# Antibody Fv variants against a bacterial mRNA interferase

Target, a bacterial mRNA interferase: MSTLKWAIMEANLDPVVGAEQKGSRPVLVVSNEEFNQIMPNVTIIPLTSTKRRLYPSEVLLSRGIAGQPLDSIAMIHQVRTISKMRLGNRLGYLTDLQIRVAVNEAIKEHFDLA

Starting Fv, numbered sequentially along each chain: VH: QVQLQESGPGLVKPSETLSLTCTVSGFSVSNAYLHWVRQAPGKGLEWLGVISGSGVSKYNTPFTSRLTISVDTSKNQFSLKLSSVTAADTAVYYCARSRDGALGHWGQGTLVTVSS VL: EIVLTQSPDFQSVTPKEKVTITCRASQSVGDSLHWYQQKPDQSPKLLIKHTSQLVSGIPSRFSGSGSGTDFTLTINSLEAEDAATYYCQQSAYLPYTFGQGTKLEIK

Computed backbone of the complex, before any changes:
Amino acid sequence: MSTLKWAIMEANLDPVVGAEQKGSRPVLVVSNEEFNQIMPNVTIIPLTSTKRRLYPSEVLLSRGIAGQPLDSIAMIHQVRTISKMRLGNRLGYLTDLQIRVAVNEAIKEHFDLA
Amino acid sequence: QVQLQESGPGLVKPSETLSLTCTVSGFSVSNAYLHWVRQAPGKGLEWLGVISGSGVSKYNTPFTSRLTISVDTSKNQFSLKLSSVTAADTAVYYCARSRDGALGHWGQGTLVTVSS
Amino acid sequence: EIVLTQSPDFQSVTPKEKVTITCRASQSVGDSLHWYQQKPDQSPKLLIKHTSQLVSGIPSRFSGSGSGTDFTLTINSLEAEDAATYYCQQSAYLPYTFGQGTKLEIK
Repeated sequence: MSTLKWAIMEANLDPVVGAEQKGSRPVLVVSNEEFNQIMPNVTIIPLTSTKRRLYPSEVLLSRGIAGQPLDSIAMIHQVRTISKMRLGNRLGYLTDLQIRVAVNEAIKEHFDLA
Repeated sequence: QVQLQESGPGLVKPSETLSLTCTVSGFSVSNAYLHWVRQAPGKGLEWLGVISGSGVSKYNTPFTSRLTISVDTSKNQFSLKLSSVTAADTAVYYCARSRDGALGHWGQGTLVTVSS
Repeated sequence: EIVLTQSPDFQSVTPKEKVTITCRASQSVGDSLHWYQQKPDQSPKLLIKHTSQLVSGIPSRFSGSGSGTDFTLTINSLEAEDAATYYCQQSAYLPYTFGQGTKLEIK
């Protein structure tokens, strides 16, 4: 049984407003595991398979990374804390250390953290 | 400086409720995950449960019917109540603070003896 | 529940020797494995967190290694003050669990 941090999970993100990422889709869990174990929520980053250039605060997950069948973009700027009740099946797990660093750096930059 | 200190009665009669308080200084309980761990004399460590600063708790399975952990943010304290105690509950009780699952700060422990 | 089995249960060791203590988990805990030292009548003291991260203030003779289910605590040159009981603990799953302990004594 793997941890929730760095797992890719199916999640229903509806309802949403405006430019918020919607629908049932893969999400990357980024909240710390102690929070994930104790609290009824998790913090996630939605993934999209839309083929396009990366925006600021985004990270590319190449096809095959974390078990994803297509290139995926982690949209750090869409970071969201959601109820665990929104989570569905486990789709994969991000083990690549360089990509984990890239995700962490994108989070720091998005929030102006050192 | 981070400090945790357990307090409460050292002797409890069988079938009664064991009640302990952990007083915390050097950090706010509202920003922490706080644990109770016990150790029977000459035995290993047993995790009892955890509480968040917002009051959400999780208990080790054997204790779910008897254990209550509570937090009092105004006093910077958290507490343990274990009902219906027996001699098997005689132990040193520790409060501890975790970060990322590692228990980095511990109280000095308090011995609670359950004796008729 | 994750069972952590330490080996050996007890070891008598001469100062300056290298000491190795193992912890085996009943299923993978990733890197969420921590090591504690407990001297008589004292609370446990965190030595190593997340498999190999030495805690600030802990002597560099202590090190940790391993992954998944098999973990090792090493004391490279044992000092007399290292006589204690050592515990591993996992935090990958609730409930948190501890190994049964390894007692080190000085000859």

All structures and binding outcomes reported here came from computation, not from experiment.

## VL G30Y and VL Y93K

With VL G30Y in CDR-L1 and VL Y93K in CDR-L3, the modelled interface improved greatly over the starting design. VL G30 had made no stable contact, whereas the tyrosine lay against target R90 and Y93 and hydrogen-bonded to R90. VL position 93 was peripheral with either side chain. Elsewhere, VH Y33, R99 and D100 gained contacts with target F35, E34 and K5, respectively. The new ring probably supplied much of the gain by covering unused surface, although neither mutation was tested alone. This mutant became the baseline.

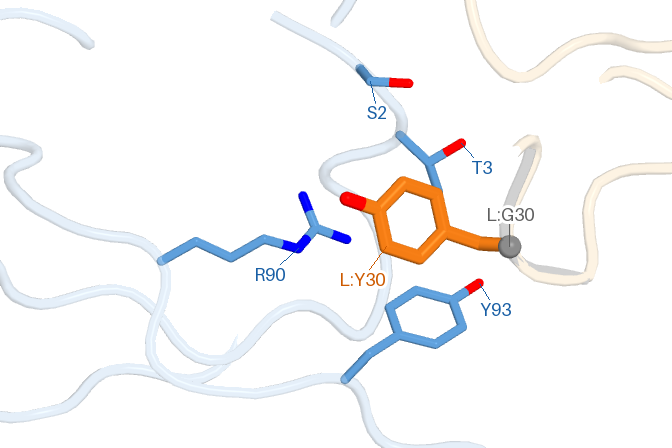
VL G30Y near target S2, T3, R90 and Y93, with the old binder laid onto the new pose (old side chain gray, new orange, target residues blue). Dashes in these pictures mark polar contacts in a single prediction; the description keeps to bonds found in a majority of the models.

## VH Y33F and VL Y30D

The mutant carrying VH Y33F and VL Y30D came out about level with the baseline in the prediction and was not adopted. In CDR-H1, VH F33 still rested on target E34, F35 and I38, suggesting that the ring mattered more than the hydroxyl. VL D30 formed a salt bridge with target R90, hydrogen-bonded to target T3 and stayed against target Y93. Charge pairing may therefore have compensated for the lost aromatic surface.

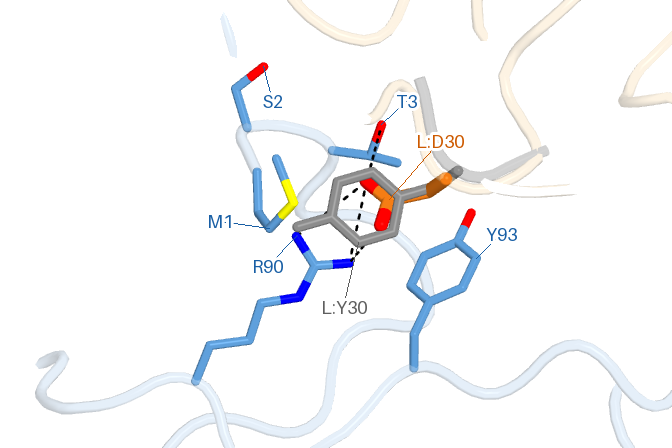
VL Y30D with target M1, S2, T3, R90 and Y93.

## VL S28Q and VL Y30V

Combining VL S28Q with VL Y30V gave a mutant inferior to the baseline by the score. VL position 28 only grazed target S2, before and after. VL V30 kept contact with target Y93 but lost the packing and hydrogen bond with target R90, plausibly because valine is short and nonpolar. A new hydrogen bond from VL Y96 to target Q37 did not make up the difference.

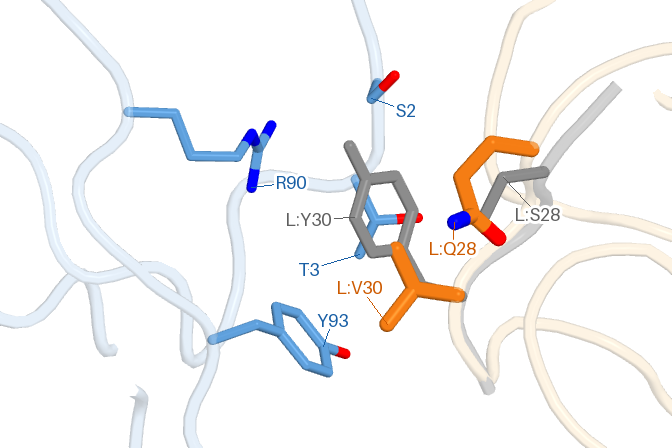
VL Y30V and VL S28Q beside target S2, T3, R90 and Y93.

## VL Y30V and VL K93Y

When VL Y30V was paired with the reversion VL K93Y, the modelled interface deteriorated. The restored VL Y93 leaned on target M1 and S2, while VL V30 touched target T3 and Y93 but missed R90. VL S32 also lost its hydrogen bond to target T3. Since both valine mutants fell behind, losing target R90 was a likely shared cause.

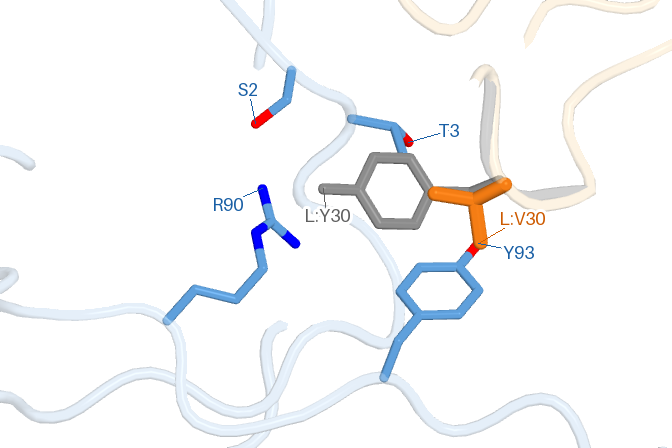
VL Y30V among target S2, T3, R90 and Y93.

## VH R99L and VL S91R

VH R99L with VL S91R came out far behind in the prediction. In CDR-H3, VH L99 lost the backbone hydrogen bond that arginine had made to target E34. VL R91 retained its backbone bond to target Q37 and added a salt bridge with target E34, but VH D100 separated from target K5 and E33. The new charge pair apparently could not offset the disturbance to CDR-H3.

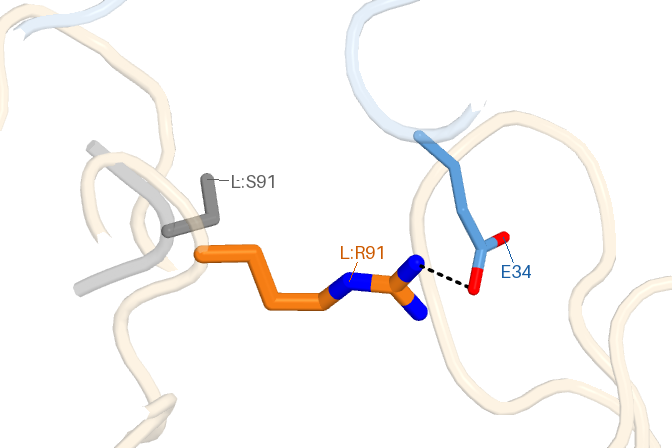
VL S91R and target E34.

## VH Y33K and VL Y30W

By the score, the mutant with VH Y33K and VL Y30W was far inferior. It gave no reliable bound model, so its contacts could not be assessed. Lysine would be a poor substitute for a ring lying on hydrophobic target F35 and I38, and tryptophan lacks tyrosine's hydroxyl for bonding to target R90. Either mutation could have been responsible.

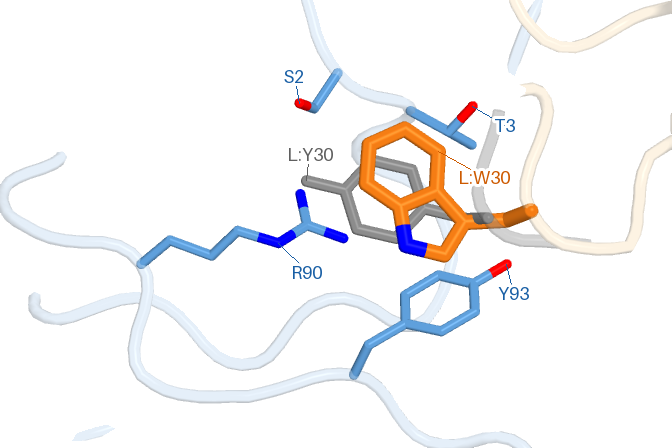
VL Y30W with target S2, T3, R90 and Y93.

## VL S91Q and VL A92N

The adjacent CDR-L3 mutations VL S91Q and VL A92N made the modelled interface deteriorate sharply. VL N92 kept alanine's backbone pairing with target T3 and added hydrogen bonds to target T3 and Q37. However, VL Q91 lost the backbone bond to target Q37, and VH D100 again let go of target K5 and E33. The resemblance to the VL S91R mutant suggested that a long side chain at VL position 91 unsettled CDR-H3.

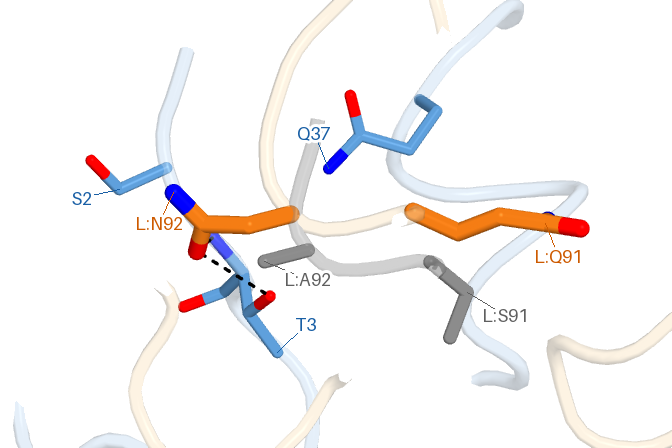
VL A92N and VL S91Q near target S2, T3 and Q37.

## VH S52G and VL A92S

VH S52G together with VL A92S came out ahead in the prediction. VH position 52, in CDR-H2, remained in only marginal contact with target I38. VL S92 preserved the backbone pairing with target T3, added hydrogen bonds to that residue's backbone and side chain, and bonded to target Q37 through its own backbone. A small hydroxyl side chain seemed well suited to this polar site, though a contribution from the glycine could not be excluded. Both mutations were carried into the new baseline.

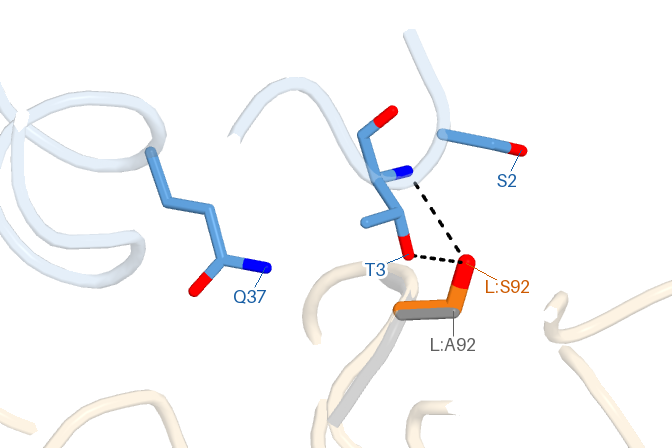
VL A92S beside target S2, T3 and Q37.

## VL Y30E and VL S91Y

Introducing VL Y30E and VL S91Y left the design far inferior to the new baseline by the score. VL E30 formed a salt bridge with target R90 and stayed on target Y93, but no longer covered target S2 and T3. VL Y91 reached target E33, while neighbouring VL S92 lost the hydrogen bonds it had gained. An acidic residue had earlier been tolerated at VL position 30, so bulk at position 91 was the likelier problem.

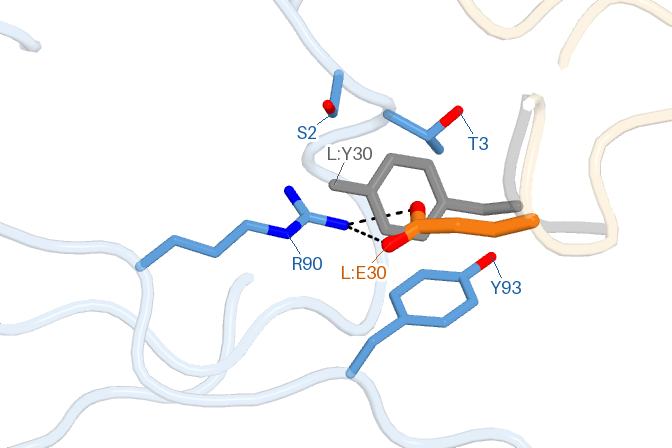
VL Y30E with target S2, T3, R90 and Y93.

## VL S32Q and VL S92M

The modelled interface deteriorated severely with VL S32Q and VL S92M. The Fv could not be placed on the target with confidence. Both serines had hydrogen-bonded to target T3, and longer side chains may have crowded the target's N-terminal segment, but there were no contacts to confirm this.

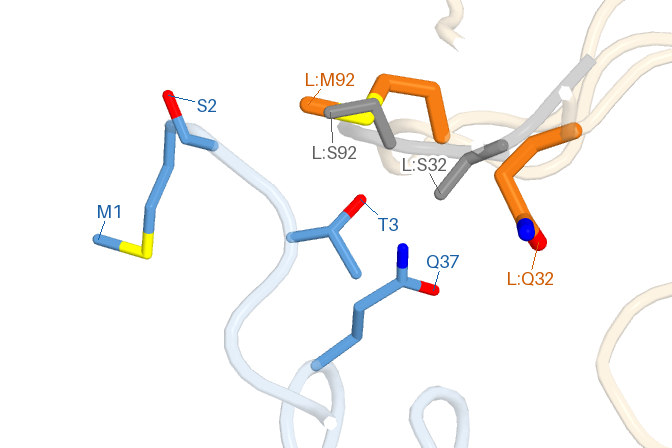
VL S92M and VL S32Q with target M1, S2, T3 and Q37.

## VH R99D and VL Y30L

The prediction put VH R99D with VL Y30L behind the baseline. VH D99 kept the backbone hydrogen bond to target E34 despite the charge reversal. VL L30 sat against target T3 and Y93 but gave up target S2 and R90. As with valine, an aliphatic side chain appeared to do only part of the tyrosine's job, although the charge change may also have mattered.

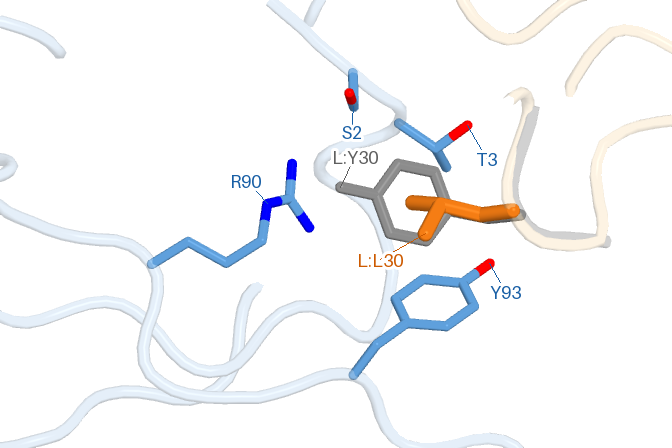
VL Y30L near target S2, T3, R90 and Y93.

## VH S98T and VL S92R

A mutant bearing VH S98T and VL S92R was far inferior by the score and yielded no dependable pose. In the baseline, VH S98 had hydrogen-bonded to target E34. Threonine retains a hydroxyl but adds a branch, while arginine is much larger than the serine that had fitted against target T3. Crowding at either site was possible.

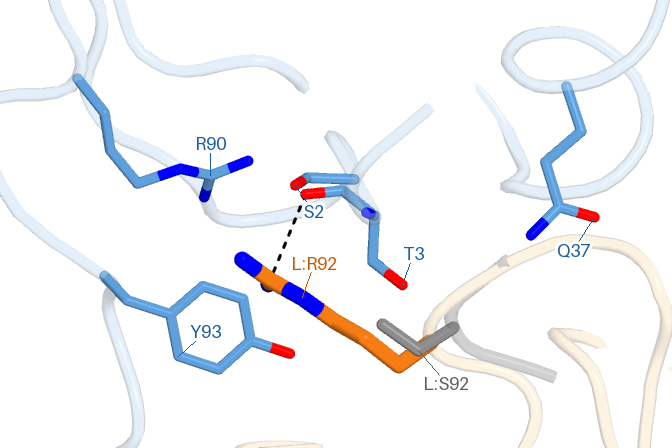
VL S92R with target S2, T3, Q37, R90 and Y93.

## VH S98N and VL S92I

At the same positions, VH S98N and VL S92I came out far behind in the prediction. The binding arrangement was again too uncertain to interpret. Isoleucine cannot make serine's side-chain hydrogen bonds to target T3, and asparagine would present a different geometry to target E34, but their effects could not be separated.

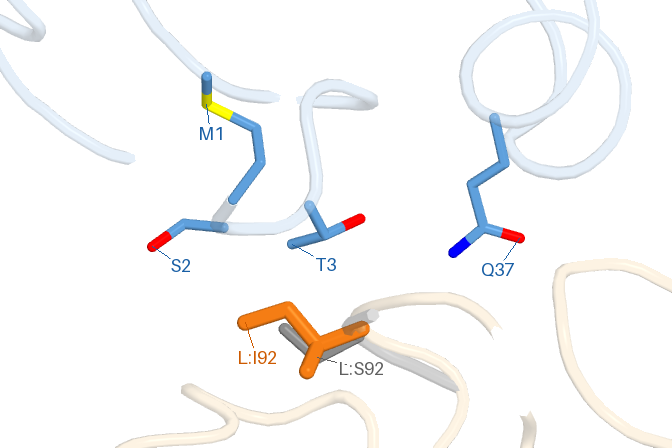
VL S92I with target M1, S2, T3 and Q37.

## VH Y33F and VH D100H

With VH Y33F and VH D100H, the modelled interface deteriorated greatly. VH F33 stayed on target E34, F35 and I38, exchanging target N32 for M39. VH H100 kept the backbone bond to target E34 but lost the salt bridge with target K5 and the hydrogen bond to the target E33 backbone. VL Y30 also withdrew from target S2 and R90. Because VH Y33F had appeared in a neutral mutant, the missing carboxylate was a plausible contributor.

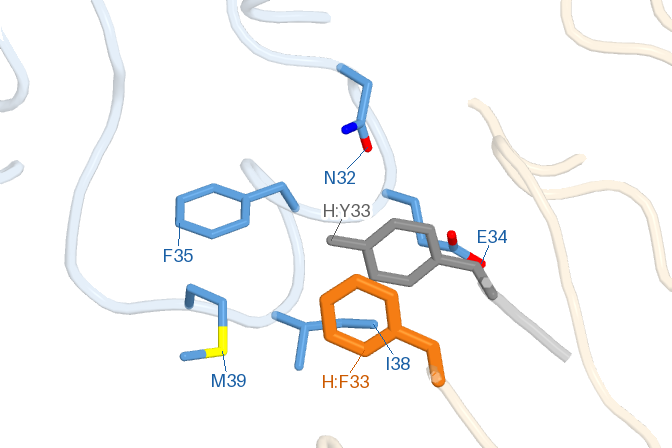
VH Y33F among target N32, E34, F35, I38 and M39.

## VH Y33F and VL D31F

Pairing VH Y33F with VL D31F proved far inferior by the score. VH F33 kept its main packing but lost target N32. In CDR-L1, VL D31 had hydrogen-bonded to target Y93 and formed a salt bridge with target R100, whereas phenylalanine only lay against target Y93 and T95. Trading those polar interactions for packing probably hurt, though a cost from VH Y33F remained possible.

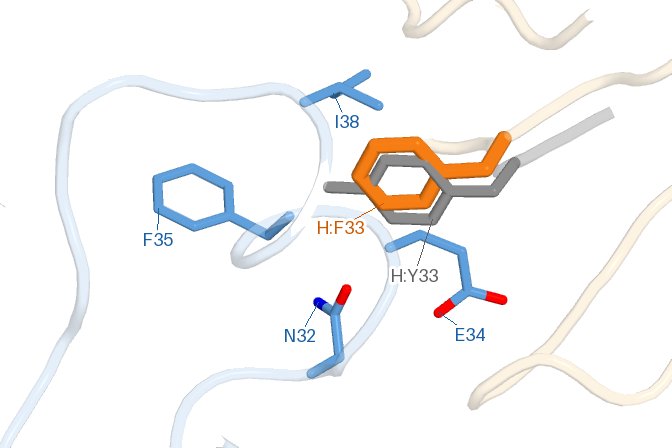
VH Y33F beside target N32, E34, F35 and I38.

## VH S98G and VH D100S

The CDR-H3 mutations VH S98G and VH D100S finished behind the baseline in the prediction. Glycine removed the hydroxyl that had bonded to target E34. VH S100, like histidine before it, kept only the backbone bond to target E34 and lost target K5 and E33. VL S92 also lost its bond to target Q37. Backbone contacts alone seemed insufficient to replace this loop's polar side chains.

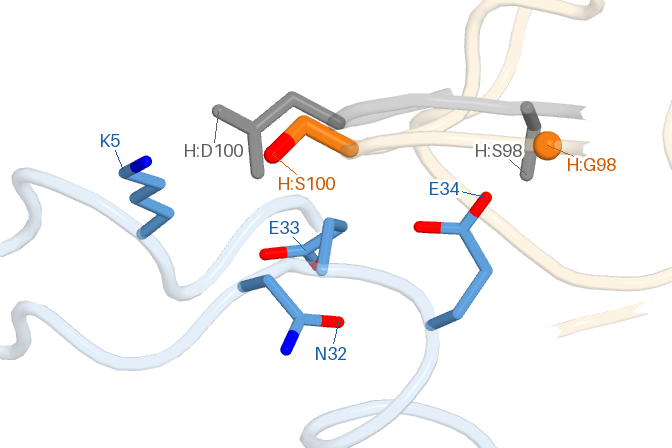
VH D100S and VH S98G near target K5, N32, E33 and E34.

## VH S98K and VL L94M

The modelled interface deteriorated on introducing VH S98K and VL L94M. VH K98 replaced serine's hydrogen bond to target E34 with a salt bridge, and VL M94 extended leucine's packing from target Q37 to E34 and I38. Yet VH D100 lost its hold on target K5 and E33. As with VL S91R, a long basic side chain at target E34 may have displaced more valuable contacts than it created.

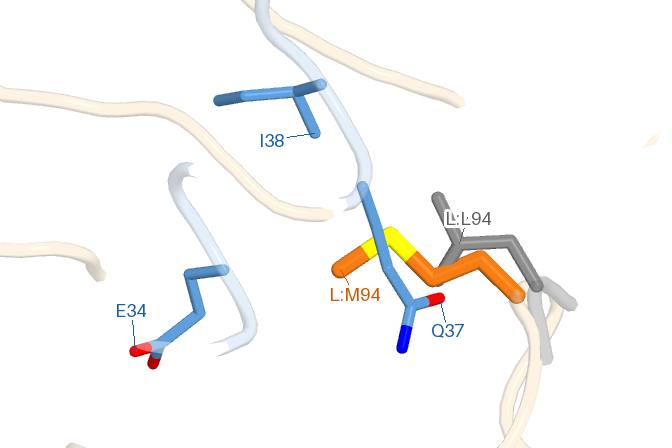
VL L94M with target E34, Q37 and I38.

## The design with VH S52G and VL G30Y, A92S and Y93K

The best design overall combined VH S52G with VL G30Y, A92S and Y93K. It came out far ahead of the starting Fv in the prediction, and its interface was modelled with confidence.

Final sequence: VH: QVQLQESGPGLVKPSETLSLTCTVSGFSVSNAYLHWVRQAPGKGLEWLGVIGGSGVSKYNTPFTSRLTISVDTSKNQFSLKLSSVTAADTAVYYCARSRDGALGHWGQGTLVTVSS VL: EIVLTQSPDFQSVTPKEKVTITCRASQSVYDSLHWYQQKPDQSPKLLIKHTSQLVSGIPSRFSGSGSGTDFTLTINSLEAEDAATYYCQQSSKLPYTFGQGTKLEIK

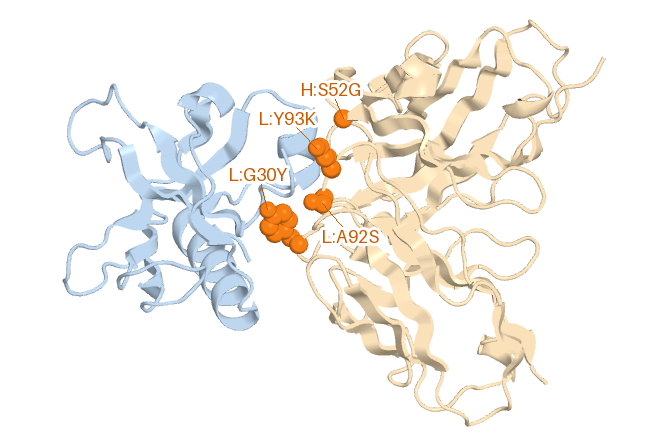
The whole final complex, with the target pale blue, the binder pale orange and the side chains that differ from the start as orange spheres.

## What the predictions favored

Along the target helix bearing E33 to I38, the predictions favored an aromatic ring at VH 33 over target F35 and I38, a small hydrogen-bond donor at VH 98 for target E34, and aspartate at VH 100 for target K5. Backbone bonds from CDR-H3 to target E34 and from CDR-L3 to target Q37 supported these side chains.

On the adjoining surface, they favored serines at VL 32 and 92 against target T3, a small residue at VL 91, and aspartate at VL 31 facing target R100. VL 30 did best with a side chain that engaged both target R90 and Y93: tyrosine was retained, and aspartate was comparable in one paired mutant.

The predictions disfavored mutants with aliphatic residues at VL 30, larger side chains at VL 32, 91 or 92 or at VH 98, or no aspartate at VL 31 or VH 100. New salt bridges to target E34 did not pay off when VH D100 lost its contacts. Because mutations were made in pairs, these preferences for individual positions remained inferences.